# Nanobody design against a Bacteroidales AraC/XylS-type HTH domain

The nanobody covers a surface of helices and loops, including the C-terminal tail, on an HTH araC/xylS-type domain-containing protein from Bacteroidales. The structures here are models, so every effect on binding is a prediction and not a measurement.

Target sequence: MSTKQLYRKIKQYLGITPVEFIRQIRLRKAAQLLEQKKFTVSEVMYMVGFSSPGYFSKCFATQFGCTPRSFLERPEC

Starting nanobody: QVQLVESGGGLVQAGGSLRLSCAASGSISKFVSLGWYRQAPGKQREVVATSYPNAYPRYADSVKGRFTISRDNDKNTVDLQMNNLKPEDTADYYCRARERIGIFTFEAYWGQGTQVTVSS

Computed backbone of the complex, before any changes:
């Protein structure tokens, strides 16, 4: 099975693109790292493969309903 | 307008279990988070547990290992299973839902609350 065929099947089964799926996994890992309280937001961003703070914050807030900083600092997020 | 109604509160002995349920008037799939908060007499409201559609739940340290949050998209409910209850868990318990209305803007909806009393 080609990489293209695999990506097509993921979209067909999950209803999202492979890029969106991978992004969701990276953001889930980011939340886990923030919960450890051992890393800064910037460190976590780079650890999970983001390089733009604005984009990282937007994507994280879409998935969790708060910014990475708020998630780290406030348990009510 | 979203309506949230809690149920399942009551009196329970320490060490016992109780299950709270929060019923939404519409689909819960639109919410970025659904959670439970509590407020004991004379204290500030605090978060207990938060459920996310695409991530693991988040719990207050005081309830980890004892409480489990779960959602049911078919019934449009979010439940809180509370095990090994302690007198310190005595509080009014509130359901909160958050809906995304902008990139970094969210609207919060609260239920009316359900009372939990844990006797020693």

Residues are numbered sequentially along each chain, without an antibody numbering scheme. Each step changes the nanobody and is compared with the best design so far.

## Step 1: T50S

T50S is expected to reduce affinity sharply. Thr50, in CDR2, only grazes the target's Glu76 and Cys77, yet the serine variant has no reliable placement. Such light contact does not explain the loss; the missing methyl group may support the nanobody's own structure.

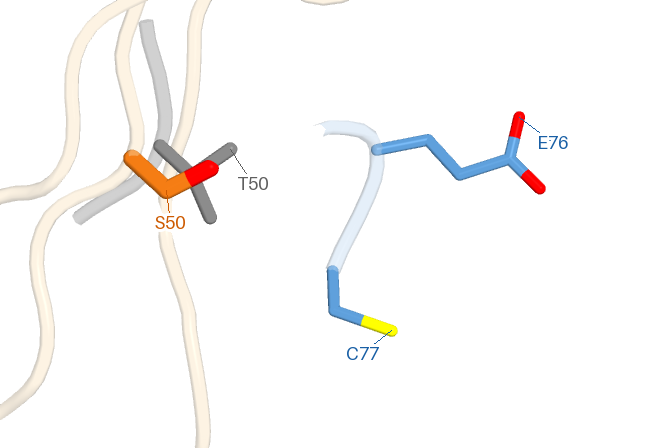
T50S beside target Glu76 and Cys77, with the old side chain gray, the new one orange and target residues blue. Only one of the repeated predictions is pictured each time, with dashes for its possible hydrogen bonds; only those that persist from model to model count as bonds in the text.

## Step 2: Y52S+N54G

With Y52S+N54G, the design is far less likely to bind, by the model. In CDR2, Tyr52 lies against the target's Phe64 and Cys77 and hydrogen-bonds to the Cys77 backbone, while Asn54 hydrogen-bonds through its backbone to target Gln63. The variant docks uncertainly. Lost aromatic packing or a floppier loop could be responsible.

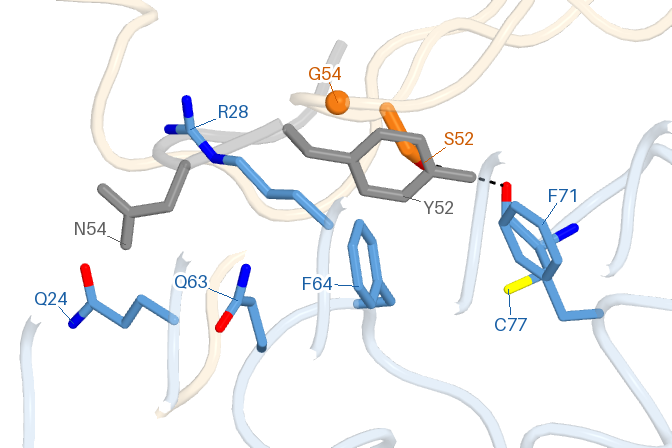
Y52S+N54G near target Gln63, Phe64 and Cys77.

## Step 3: R100Q

R100Q is expected to enhance affinity and becomes the best design so far. Arg100, in CDR3, touches and hydrogen-bonds to the target's Thr62; glutamine keeps the bond. Elsewhere, the nanobody's Asn54 gains a backbone hydrogen bond to target Arg28, and its Tyr52 loses packing against Cys77. A neutral side chain may sit more comfortably near the target's positive Lys58.

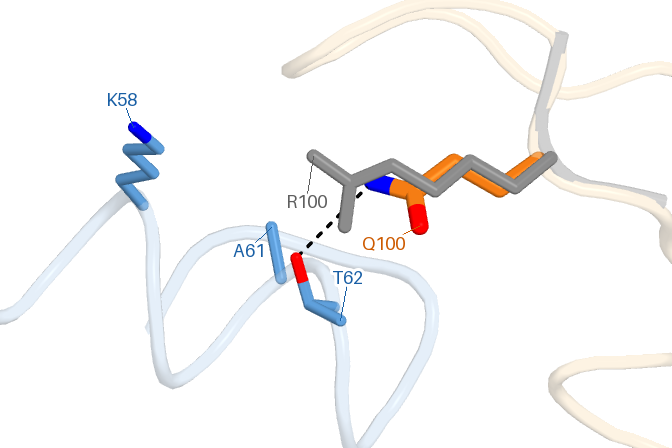
R100Q with target Lys58, Ala61 and Thr62.

## Step 4: Y52E

Y52E is expected to hurt badly. The CDR2 tyrosine covers the target's Phe64 and bonds to its Cys77 backbone, whereas glutamate leaves the complex poorly defined. Like serine earlier, it lacks the ring that this hydrophobic patch seems to need.

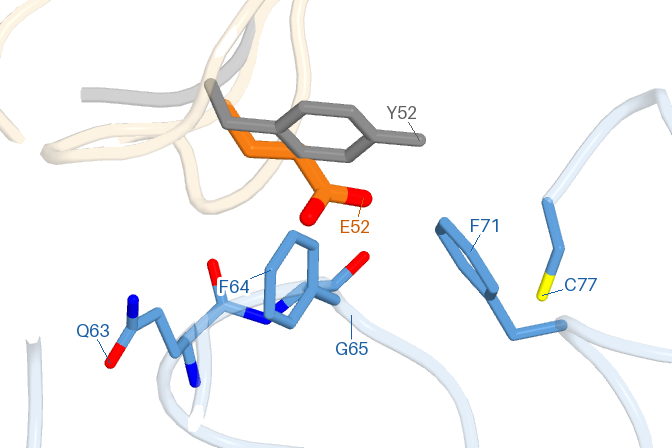
Y52E overlaid on the earlier design's pose, near target Phe64 and Cys77.

## Step 5: R98K+F104D

The model makes R98K+F104D much less likely to bind. In CDR3, Arg98 hydrogen-bonds to the backbone of target Gly65, and Phe104 rests on the target's Ser57, Lys58, Ala61 and Thr67. No convincing arrangement emerges for the variant. Lysine has different hydrogen-bonding geometry and aspartate cannot supply a broad nonpolar face, so either could be the cause.

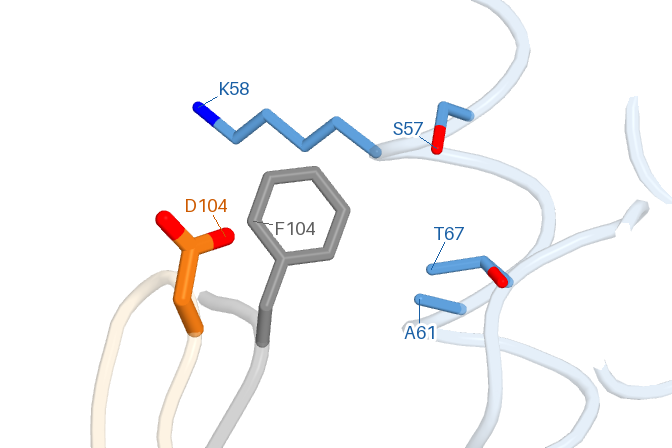
F104D with target Ser57, Lys58, Ala61 and Thr67.

## Step 6: R58S+F104Y

A large drop in affinity is expected from R58S+F104Y. Arg58, in CDR2, forms a salt bridge with the target's Glu35, lies along Phe71 and Pro75, and hydrogen-bonds to the backbone of Phe71, Arg74 and Cys77. Serine is too short for that role, while tyrosine adds a hydroxyl to the CDR3 ring against target Ala61. The variant's position is unresolved, and the two effects cannot be separated.

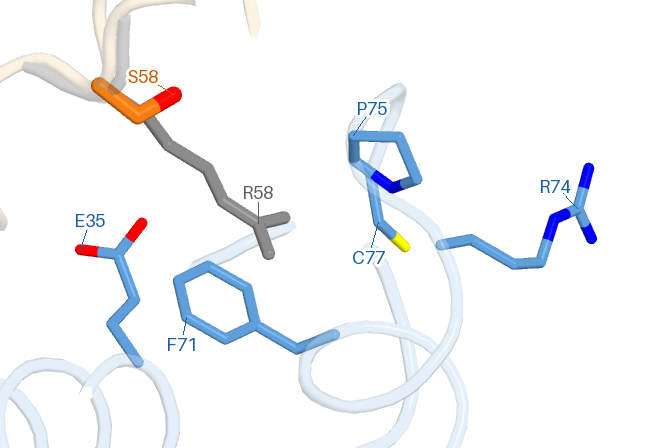
R58S overlaid on the earlier design's pose, near target Glu35, Phe71 and Cys77.

## Step 7: F104D+F106Y

F104D+F106Y is expected to hurt severely. Both CDR3 phenylalanines meet the target's Ala61, and Phe106 also covers target Gly65. Small residues like these let a ring lie close to the backbone. Added polarity may spoil that fit, though the model cannot place the variant well enough to show how.

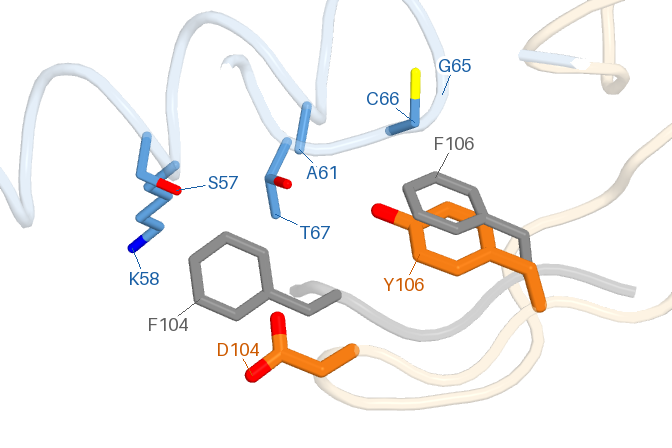
F104D+F106Y around target Ala61, Gly65 and Thr67.

## Step 8: R58I+R96K

By the model, R58I+R96K leaves the design far less likely to bind. Isoleucine cannot reproduce the CDR2 arginine's salt bridge to target Glu35 or its backbone bonds. Lysine keeps the charge of CDR3's Arg96 but may miss its hydrogen bond to the target's Glu76 backbone. Neither change is tested alone, and the pair yields no dependable complex.

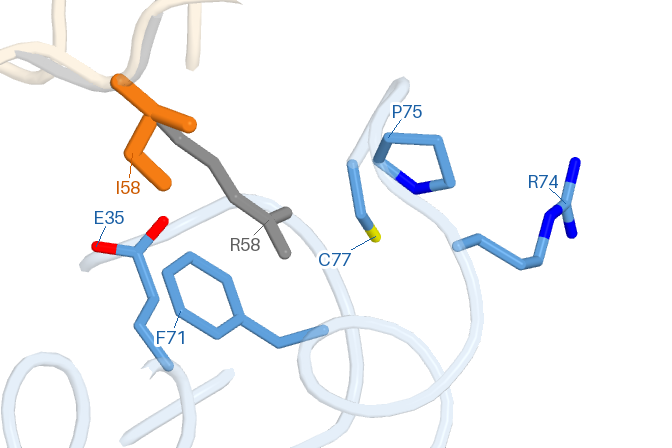
R58I overlaid on the earlier design's pose, near target Glu35, Phe71 and Arg74.

## Step 9: P57L+I103A

P57L+I103A is expected to help and is carried forward. CDR2 position 57 has no lasting target contact before or after. In CDR3, Ile103 leans on the target's Lys58, whereas alanine just brushes Ala61.

CDR2's contacts shift: Tyr52 now packs against target Phe71 and Cys77, and Asn54 trades packing for a hydrogen bond at target Gln24. Asn54 also loses its backbone bond to target Gln63, and the nanobody's Ala55 leaves target Phe64. The gain may come from this resettling, but neither change can be credited alone.

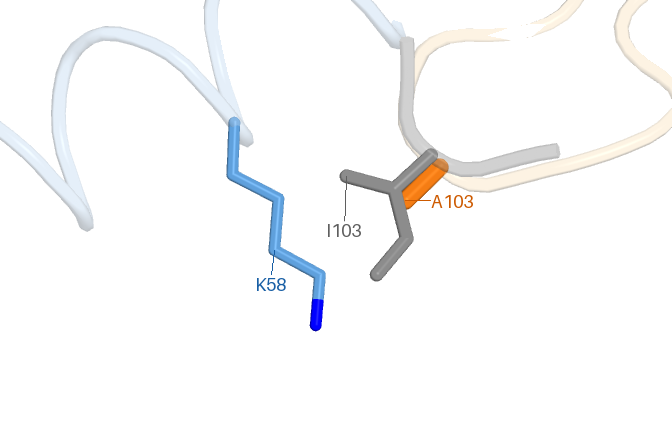
I103A beside target Lys58.

## Step 10: V32S

V32S is expected to reduce affinity greatly. Val32, in CDR1, sits against the target's Gly65; serine only skims Gln63, Phe64 and Gly65. The smaller, polar side chain probably leaves this spot poorly filled.

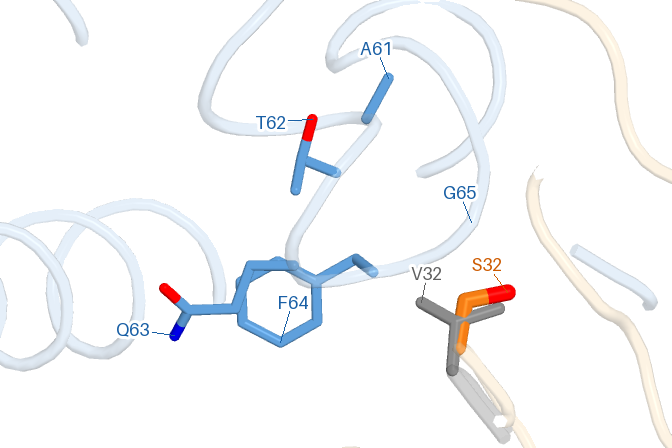
V32S near target Gln63, Phe64 and Gly65.

## Step 11: N54I+R58E

N54I+R58E makes binding much less likely in the model. Within CDR2, isoleucine cannot keep Asn54's side-chain hydrogen bond to target Gln24, and glutamate puts a negative charge where Arg58 pairs with target Glu35. Repulsion is plausible, but the variant has no trustworthy docking to confirm it.

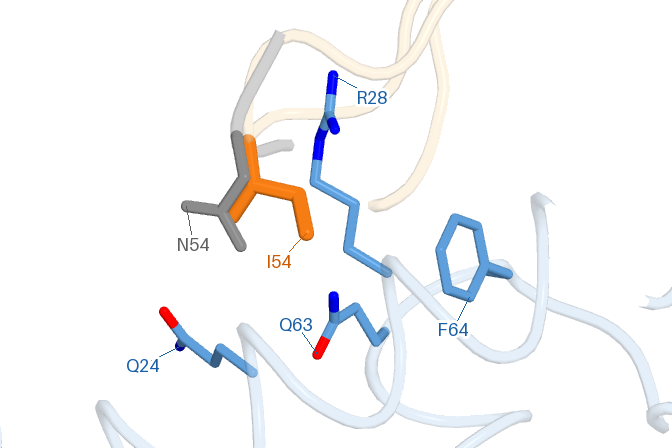
N54I overlaid on the earlier design's pose, near target Gln24 and Arg28.

## Step 12: R98L+F106H

R98L+F106H is expected to hurt a great deal. Both CDR3 residues address the target's Gly65, Arg98 by a hydrogen bond to its backbone and Phe106 by packing. Leucine's side chain cannot donate that bond, and histidine is a smaller, more polar ring. Either could explain why the variant fails to settle on the target.

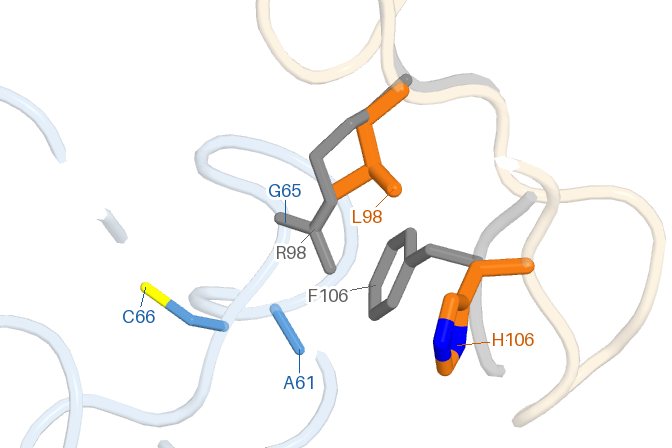
R98L+F106H overlaid on the earlier design's pose, near target Ala61, Gly65 and Cys66.

## Step 13: P53N+A108D

With P53N+A108D the design is more likely to bind, by the model, and both changes are kept. Pro53, in CDR2, only grazes the target's Gln63; neither its replacement nor CDR3 position 108 holds a steady contact. The neighboring Asn54, however, gains packing against target Arg28 and Phe64 and switches its hydrogen bond from Gln24 to Gln63. Removing proline may let the loop adjust, though Asp108 could also contribute.

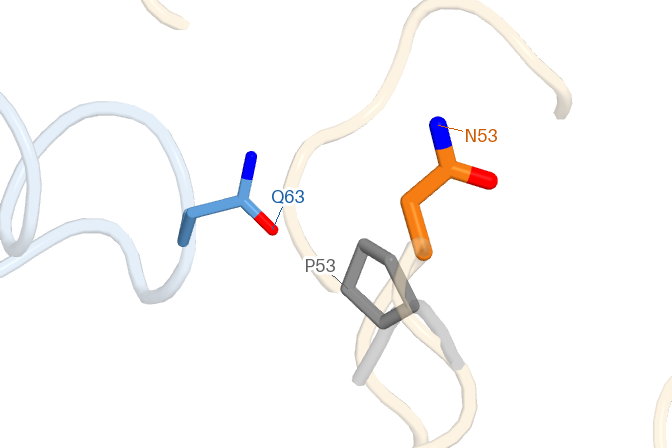
P53N beside target Gln63.

## Step 14: V32T+R58Y

V32T+R58Y is expected to cut affinity steeply. CDR1's Val32 now packs against the target's Gln63, Phe64 and Gly65, but threonine makes only glancing contact, much as serine did. In CDR2, Tyr58 still touches target Glu35 but lacks arginine's salt bridge and backbone bonds. Framework Val47 also loses target Pro75. The nanobody's Arg96 gains a bond to the target's Cys77 backbone, apparently too little to compensate.

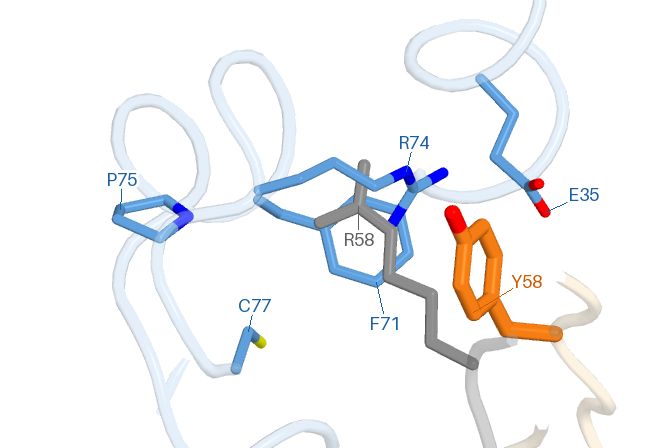
R58Y with target Glu35, Phe71, Pro75 and Cys77.

## Step 15: N54F

N54F is expected to leave affinity about the same and is not adopted. At this CDR2 position, phenylalanine still touches the target's Gln24 and keeps the backbone hydrogen bond to Arg28, but loses the Gln63 bond and the packing against Arg28 and Phe64. The nanobody's Asn53 picks up contact with target Gln63, while its Val32 and Arg58 shed some contacts. The asparagine side chain thus seems replaceable.

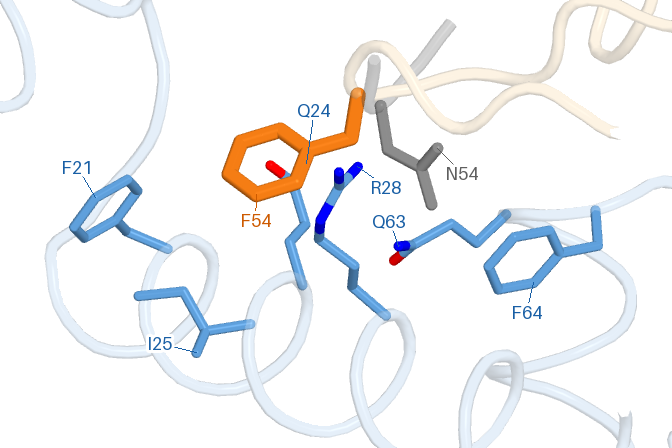
N54F near target Gln24, Arg28, Gln63 and Phe64.

## Step 16: Y56V

The model rates Y56V far less likely to bind. CDR2's Tyr56 nestles among the target's Arg28, Ala31, Gln32, Glu35, Phe64 and Phe71, hydrogen-bonding to Glu35 and to the backbone of Ala31 and Gln32. Valine has neither the reach nor the hydroxyl, which probably explains why no clear binding mode remains.

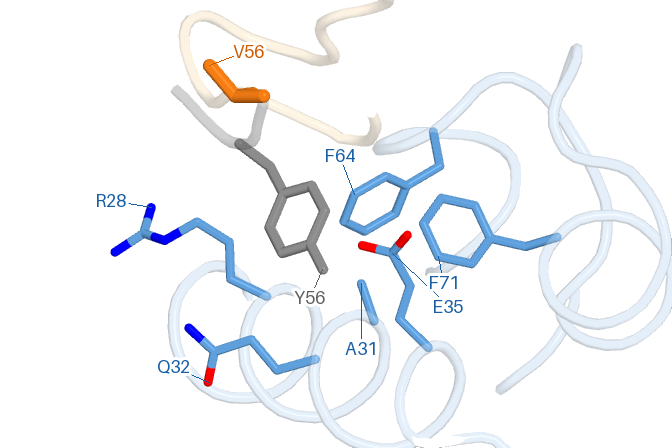
Y56V overlaid on the earlier design's pose, near target Arg28, Ala31, Glu35 and Phe71.

## What this target wants from a binder

The best design overall carries P53N+P57L+R100Q+I103A+A108D. It is far more likely to bind than the start, by the model, and its interface is confidently predicted.

Final nanobody: QVQLVESGGGLVQAGGSLRLSCAASGSISKFVSLGWYRQAPGKQREVVATSYNNAYLRYADSVKGRFTISRDNDKNTVDLQMNNLKPEDTADYYCRAREQIGAFTFEDYWGQGTQVTVSS

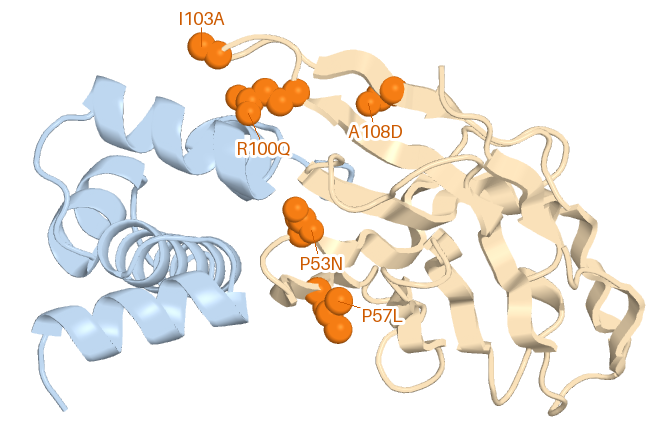
The final complex, with the target pale blue, the nanobody pale orange and side chains that differ from the start as orange spheres.

In CDR2, the predictions favor tyrosines at 52 and 56 against the target's Phe64 and Phe71, and arginine at 58 to join target Glu35 and nearby backbone. They favor nonpolar Val32 in CDR1 and Phe104 and Phe106 in CDR3 over the target's Ala61–Gly65 stretch, with Arg98 bonding to the Gly65 backbone and neutral Gln100 to Thr62. The support for positions 58, 98, 104 and 106 comes only from paired changes. Framework Tyr37 and Val47 meet the target's tail but are untested.

The modeled gains come from peripheral positions, and position 54 tolerates an aromatic ring. The predictions argue against shrinking or charging the central aromatics, making position 32 polar, replacing the backbone-binding arginines, or assuming that a lightly contacting residue such as Thr50 is free to change.